# Side-chain replacements in a minibinder against a Photorhabdus protein

A site that mixes exposed backbone, hydrophobic side chains and polar groups poses a problem of fit: a binder must cover the nonpolar surface without leaving buried polar atoms unpaired. The target here was a protein, or possibly one domain of a protein, from Photorhabdus luminescens subsp. laumondii TTO1, and the binder had 78 residues. All structures and all gains or losses in binding were computed, and none was checked by experiment.

Target sequence: MERKLSNTRNKPAINIIAGVTNIKSIYNKVPCKVVVEHGYVARKRFSVDKMSEWHGDLWAPWIGDKYEPNKAIHIYTERGFKSEFEFNIWIFQDYWNPPNENAVKYSINREFTYDNALEIPGNNRGGGNKILTLNFNDNNIDLEMI

Starting binder: MEPMEDEELFEEALKIFKELEIEVTENGDITREAYNEVLEELKRRYGERFEKVEPSTIRDIVLLAANKYANLLEEENQ

In silico complex, binder last:
């Protein structure tokens, strides 16, 4: 991923601090309502109806180990839904995947996990404004970032 | 004396980006020099309250403010 300042040609990589990842939109293509929680900075909680979308600012928190689960973005179906679609998704920006790459990772698990998190498919690096899509295919949750 | 709250730090950092017209890319990238300028201004305005904030929290919130500022500049260009 190449980053640019307003200049036209070269910039020293060591002099640039990469921007954070800001999720500007969430497209919920799962056939149920999801709740999105963010307990770090600005403390947000909102819902996205099935087959609907949300627009705003939801930045991906930096996490570097298993001891900061409350920072992660948590996307889930509420417990009262007795449905085959019950799931928990945890999203964060990996502190260690190299500092200037800003990889956004996820895990699908009842509890937050760091060590087994996967990169969100698509444009998950480089910071800046991104769009998150939640897809549902044959009982599987598929994430995509653009 | 209590550290600055996260929300206060964000809003004050954003003000500094605007007032000093700090250069950012559309992805919110900034130079190390620009980052340090924002930190020095926060320290000047808030002193010990700023210095008591965890360094990693300062970094995260200042970079989030840079992203917000970049978005505001983009909106002005439309």
């Amino acid at each position: 991923m190449e980053r640019k300042l307003s200049n036209t040609r070269n910039k020293p990589a060591i002099n640039i601090i990469a921007g954070v990842t800001n999720i500007k939109s969430i497209y919920n293509k799962v056939p149920c309502k999801v709740v999105v929680e963010h307990g770090y900075v600005a403390r947000k909680r909102f819902s996205v109806d099935k087959m609907s979308e949300w627009h705003g600012d939801l930045w991906a928190p930096w996490i570097g180990d298993k001891y900061e689960p409350n920072k992660a973005i948590h996307i889930y179906t509420e417990r009262g839904f007795k449905s085959e679609f019950e799931f928990n998704i945890w999203i964060f920006q990996d502190y260690w995947n190299p500092p200037n790459e800003n990889a956004v990772k996820y895990s699908i698990n009842r509890e937050f996990t760091y060590d087994n998190a996967l990169e969100i498919p698509g444009n998950n690096r480089g910071g800046g404004n991104k769009i998150l899509t939640l897809n549902f295919n044959d009982n599987n949750i598929d994430l995509e970032m653009i | 004396m209590e550290p600055m709250e996260d929300e206060e730090l964000f809003e004050e950092a954003l003000k500094i980006f605007k007032e000093l017209e700090i250069e950012v890319t559309e992805n919110g990238d900034i130079t190390r020099e620009a980052y340090n300028e924002v930190l020095e201004e926060l320290k000047r305005r808030y002193g010990e309250r700023f210095e008591k904030v965890e360094p990693s929290t300062i970094r995260d919130i200042v970079l989030l403010a840079a992203n917000k500022y970049a978005n505001l500049l983009e909106e002005e260009n439309q």

Each variant was built on, and compared with, the best design up to that point, called the reference. Replacements always refer to the binder.

## The target's Ile14–Asn22 stretch and its neighbors

In the first variant, D29K+T31Q+R32N, three binder residues facing a target loop were replaced. Asp29 had packed against target Ile16 and hydrogen-bonded to the Gly19 backbone, Thr31 had grazed Asn15 to Ile17, and Arg32 had bonded to the backbones of Ile14 and Asn15. Predicted affinity was lower, and no reliable binding mode emerged. Lysine cannot accept a hydrogen bond as aspartate does, which may have contributed.

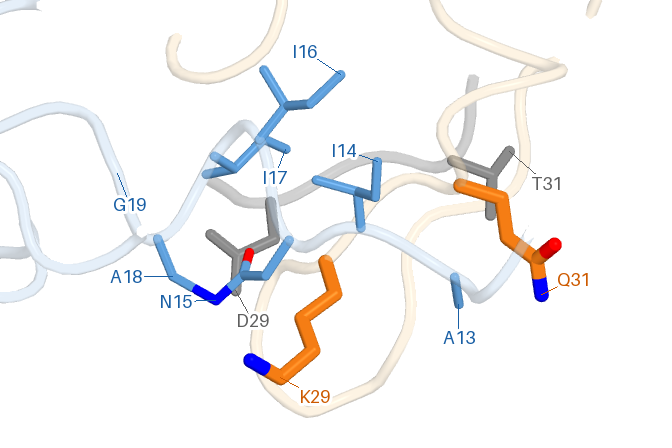
D29K and T31Q beside target Asn15 to Gly19, with old side chains in gray, new ones in orange and target residues in blue. Each close-up shows one of several predicted models, with close polar atoms joined by dashes; the text goes by what most predictions agree on, which may be fewer bonds.

E7Q+L63N altered Glu7, which had no consistent target contact, and Leu63, which lay against target Ile17. The variant scored below the reference and could not be placed with confidence. A polar amide was plausibly a poor partner for isoleucine.

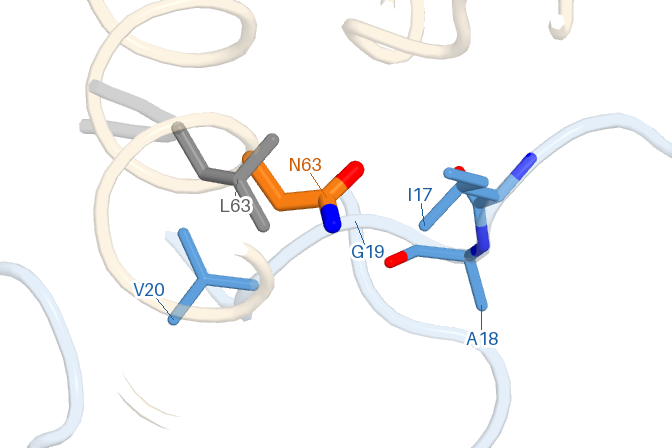
L63N near target Ile17 to Val20.

N67H+K68M lay in the binder's fourth helix, where Asn67 had packed on target Val20 and Asn22 and hydrogen-bonded to Asn22 and Asn129, while Lys68 had no steady partner. The pair was predicted to be deleterious, leaving the pose uncertain. Histidine may have failed to reproduce the amide's bonding geometry.

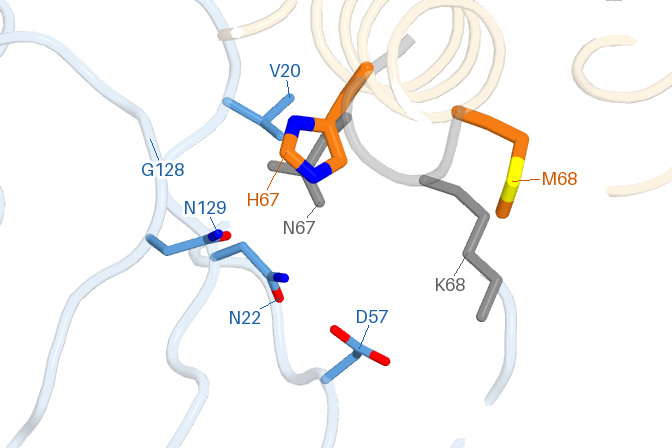
N67H and K68M with target Val20, Asn22, Asp57 and Asn129.

E23F+R32V replaced Glu23, which brushed target Ser6, and Arg32, the partner of the Ile14 and Asn15 backbones. Predicted affinity was lower, with no dependable pose. Valine has no side-chain donor and suits helices poorly, but the two replacements were not separated.

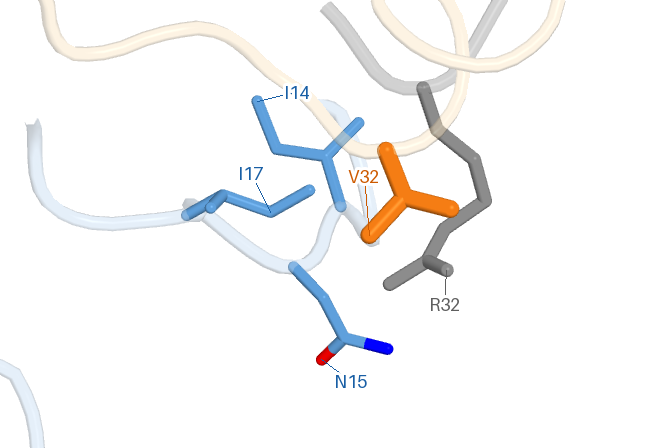
R32V beside target Ile14, Asn15 and Ile17.

I30F changed a binder loop residue whose main chain paired with that of target Ile17. It scored below the reference, and the complex was no longer well defined. Since phenylalanine offers the same backbone groups, its bulk may have disturbed the loop's shape.

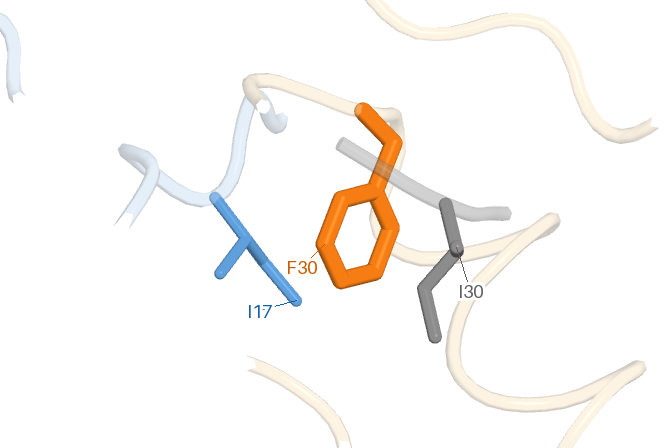
I30F next to target Ile17.

G28Y+D60I+L63V affected Gly28, in slight contact with target Gly19; Asp60, which bonded to Tyr40 and packed on Trp62; and Leu63, against Ile17. The combination was predicted to be deleterious and gave no trustworthy pose. Crowding in the loop, a lost hydrogen bond or a shorter reach toward Ile17 could each have been responsible.

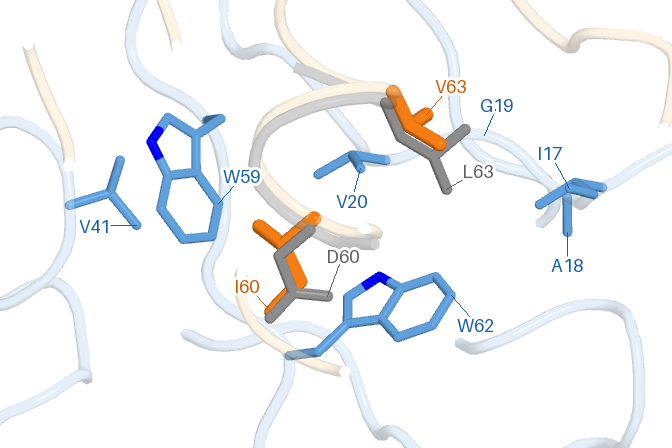
D60I and L63V with target Ile17, Val20, Val41, Trp59 and Trp62.

N71E replaced the binder amide that hydrogen-bonded to target Asn129. Predicted affinity was lower, and the binder's position became uncertain. Glutamate is longer, cannot donate a hydrogen bond and may have been repelled by nearby target Asp57.

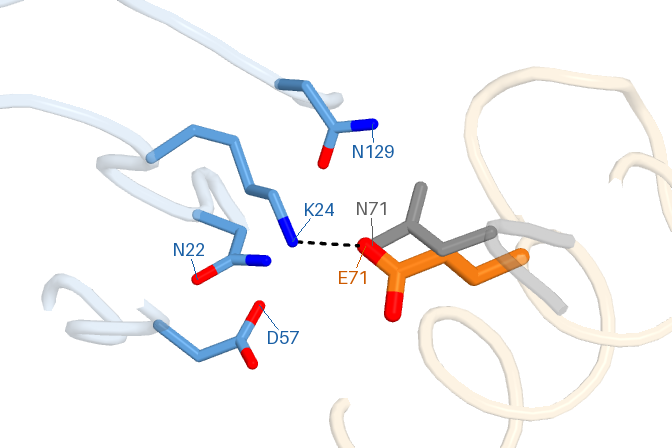
N71E among target Asn22, Lys24, Asp57 and Asn129.

## The fourth helix and the target's aromatic residues

R59I+L64V replaced Arg59, which only skimmed target Trp62 and Tyr95, and Leu64, which packed on Val20 and Trp59. Predicted affinity was much higher, and this variant became the reference. The binder shifted, so that Val64 lay against Tyr40 and Trp59, while Ile59 had no steady contact. Binder Glu7, Phe10 and Asn67 gained packing on target Ala42, Val41 and Trp59, respectively. The shorter side chain at 64 may have let the helix settle more closely, although it was not tested alone.

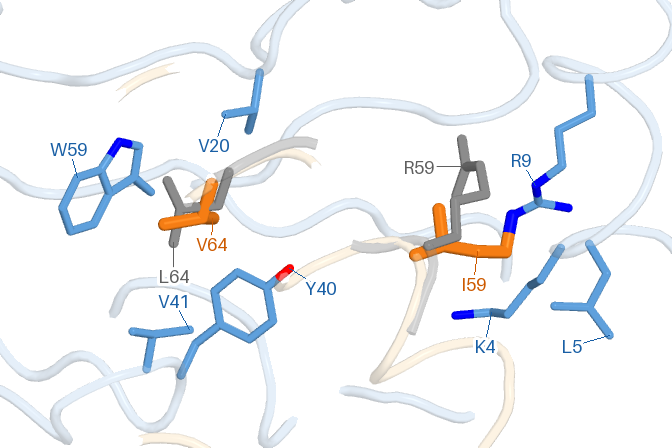
L64V and R59I with target residues including Val20, Tyr40, Val41 and Trp59.

Y35F+I59R+I61V removed the hydroxyl from Tyr35, which packed on target Ile17, returned arginine to the noncontacting position 59, and shortened Ile61, which lightly touched Tyr40 and Val41. The variant scored above the reference and replaced it. Phe35 stayed on Ile17, Val61 grazed Val41, and Arg59 packed against and hydrogen-bonded to Tyr95. That new contact may have helped, but credit could not be assigned. The result also suggested that isoleucine at 59 had not been essential to the preceding gain.

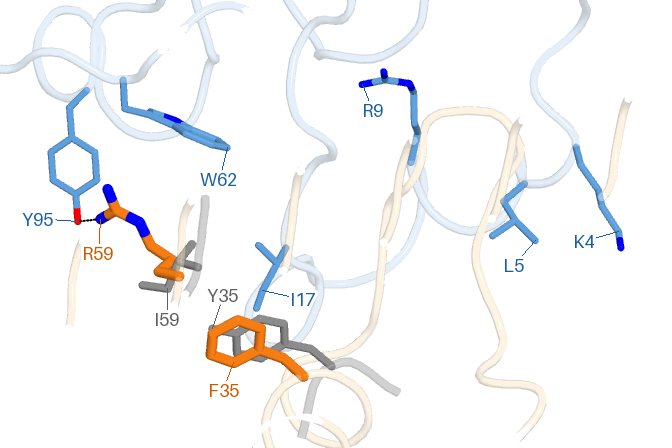
I59R and Y35F with target Ile17, Trp62 and Tyr95.

## The binder loop before the second helix

D29E lengthened the acid that packed on target Ile16 and bonded to the Gly19 backbone. This was predicted to be deleterious. Glu29 packed on Ile16 and Ala18 but lacked the hydrogen bond, and binder Asp60 lost its packing on Trp62. With charge unchanged, the extra methylene probably carried the carboxylate past its partner.

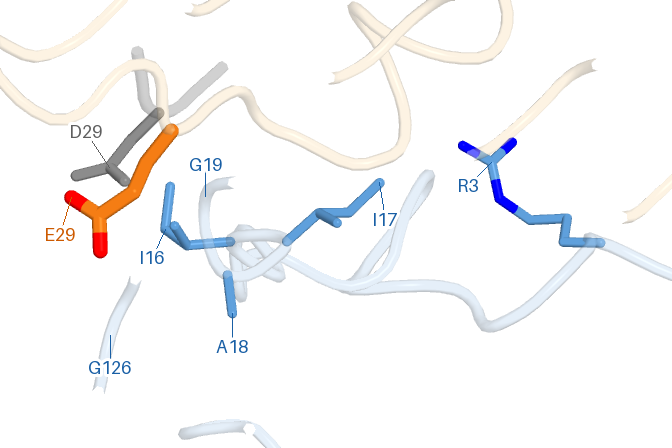
D29E beside target Ile16, Ala18 and Gly19.

T25S removed a methyl group from a loop residue in marginal contact with target Leu5. Predicted affinity was higher, and the replacement was carried forward. Ser25 made no consistent target contact, so the contacts did not explain the gain.

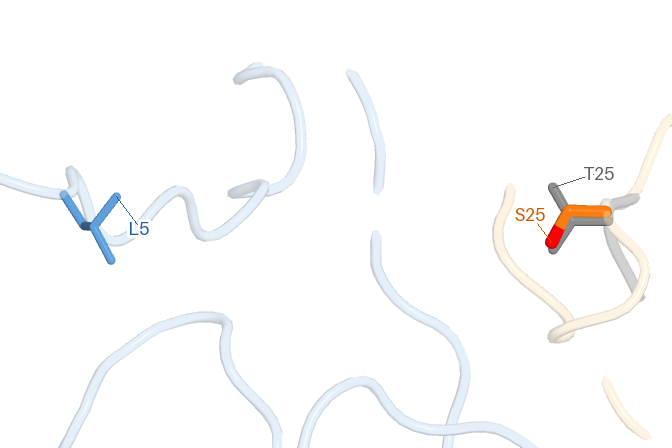
T25S near target Leu5.

G28L+R59K replaced Gly28, at the edge of target Gly19, and Arg59, which in this reference rested on Trp62. The variant scored far below the reference, without a credible pose. Because an earlier design had tolerated the loss of Arg59, the loop glycine was the likelier cause, perhaps through a backbone turn that other residues adopt poorly. It was never replaced alone.

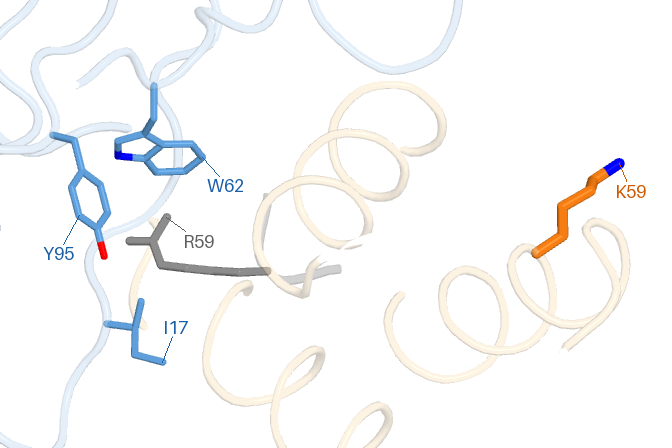
R59K with target Ile17, Trp62 and Tyr95, the variant superimposed on the reference pose.

## The helical face from target Ile17 to Val41

L63Y introduced an aromatic ring where leucine packed on target Ile17 and Trp62. Predicted affinity was much lower. Tyr63 kept both partners and binder Arg59 bonded to Tyr95, but binder Glu7, Phe35 and Asn67 lost their packing on Val41, Ile17 and Val20, respectively. The larger ring probably pushed neighboring parts of the interface apart.

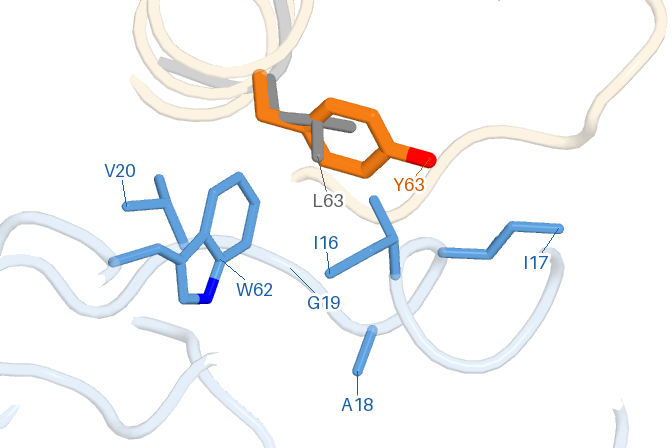
L63Y with target Ile17, Val20 and Trp62.

D29L+N67V+N71E replaced three hydrogen-bonding residues: Asp29, paired with target Gly19; Asn67, bonded to Asn22, Trp59 and Asn129 and packed on Val20; and Asn71, paired with Asn129. The set was predicted to be strongly deleterious, and no binding mode was resolved. Leucine and valine cannot form side-chain hydrogen bonds, so polar groups at separate parts of the site were probably left unpaired.

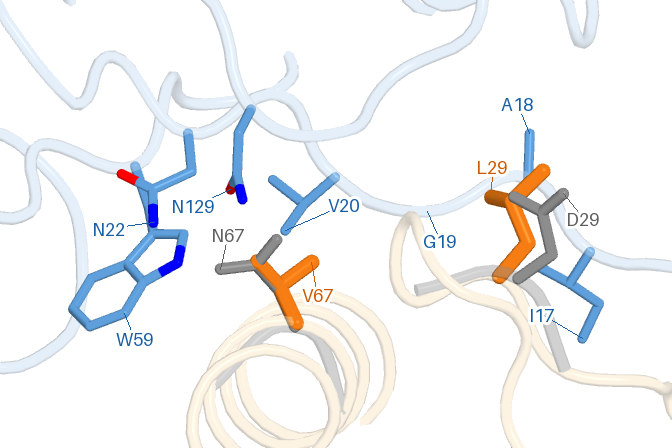
N67V and D29L with target Gly19, Val20, Asn22, Trp59 and Asn129, the variant overlaid on the reference pose.

F10L, in the binder's first helix, removed a ring that packed on target Val41. It scored below the reference. Leu10 scarcely reached Val41, and although binder Val61 and Val64 now packed there, Glu7 lost that contact and Asp60 lost its Tyr40 bond and Trp62 packing. The ring apparently helped keep both helices in register.

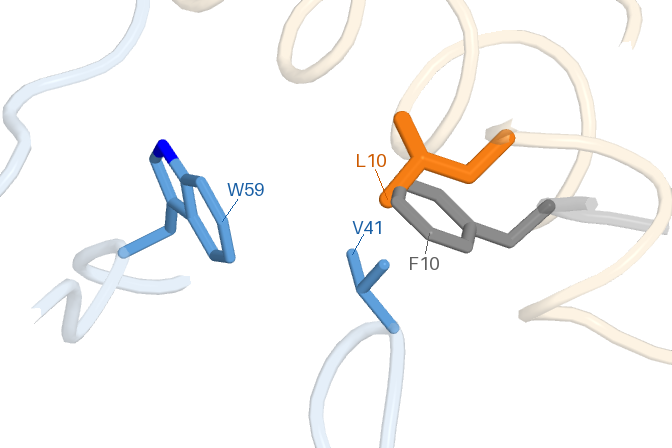
F10L near target Val41 and Trp59.

F35L+V64M+N71E changed Phe35, on target Ile17; Val64, on Val20, Tyr40 and Trp59; and Asn71, bonded to Asn129. Predicted affinity was much lower. Leu35 retained Ile17 and Met64 added Val41, while Glu71 exchanged the Asn129 bond for a salt bridge to Lys24, close to the like charge of Asp57. Binder Asn67 and Lys68 lost their packing on Trp59, and Glu7 on Val41. Methionine may have lifted the helix, although N71E had already been unfavorable alone.

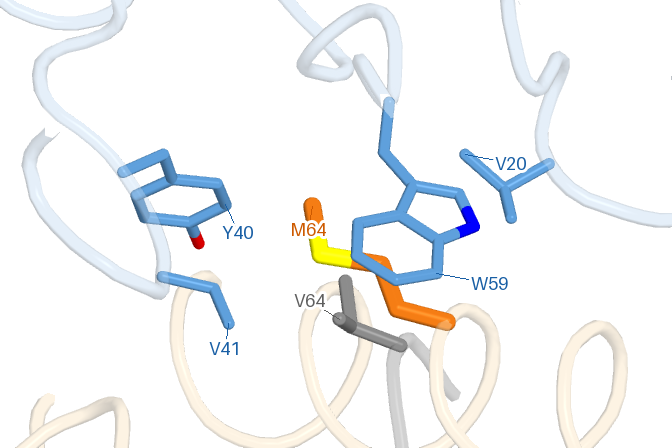
V64M with target Val20, Tyr40, Val41 and Trp59.

D60N neutralized the binder aspartate that packed on target Tyr40 and Trp62, hydrogen-bonded to Tyr40 and formed a salt bridge with Lys71. It was predicted to be strongly deleterious. Asn60 kept the packing and bonded to the Trp62 backbone, but lost the Tyr40 bond and the salt bridge. Binder Ser56 bonded to Lys71 instead, while Glu7, Val64 and Asn67 each lost some packing. As the two side chains are similar in size, the carboxylate itself appeared to matter.

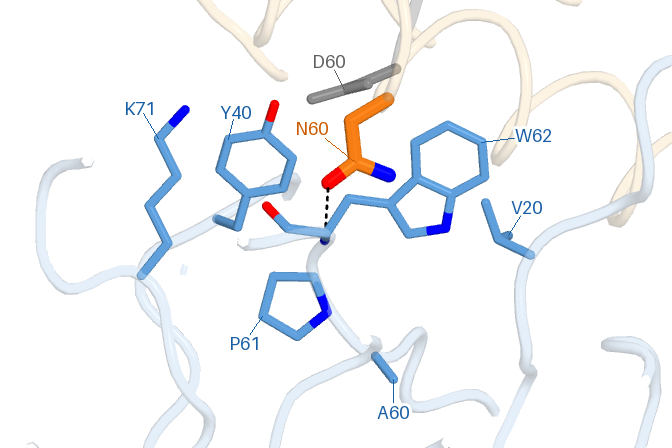
D60N with target Tyr40, Trp62 and Lys71.

## Requirements of the site

The best design carried T25S+Y35F+I61V+L64V. Its predicted affinity was much higher than that of the starting binder, and its interface was modelled with confidence.

Final binder: MEPMEDEELFEEALKIFKELEIEVSENGDITREAFNEVLEELKRRYGERFEKVEPSTIRDVVLVAANKYANLLEEENQ

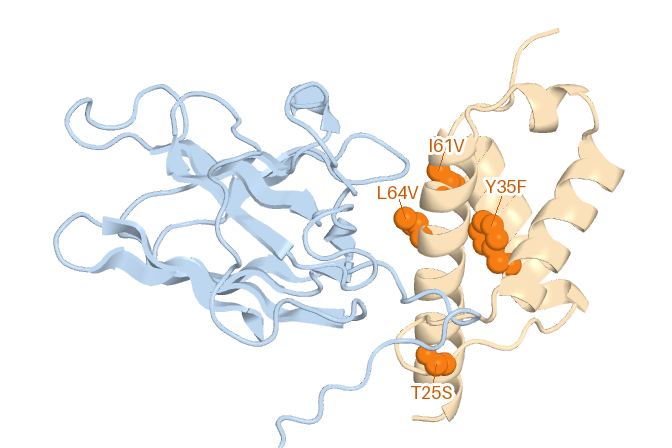
The final complex, with the target in pale blue, the binder in pale orange and side chains that differ from the start as orange spheres.

The predictions favored closely sized hydrophobic residues on the binder: valine at 64 against target Val20, Tyr40 and Trp59, leucine at 63 between Ile17 and Trp62, and phenylalanine at 10 on Val41. Phe35 on Ile17 belonged to the preferred design but was never tested alone.

Around this core they favored short polar side chains: Asp60 for target Tyr40 and Lys71, Asp29 for the Gly19 backbone, Asn67 for Asn22, Trp59 and Asn129, and Asn71 for Asn129. Binder Ile30 and Arg32 paired with the target loop through their main chains, and Lys68 formed a salt bridge with target Asp57. Serine was preferred to threonine at 25, for no evident reason.

The predictions argued against aromatic bulk at 30 or 63, a smaller residue at 10, a longer acid at 29, loss of charge at 60 and glutamate at 71, and less directly against replacing Gly28 or lengthening Val64. A new local contact was no guarantee of higher predicted affinity when packing was lost elsewhere.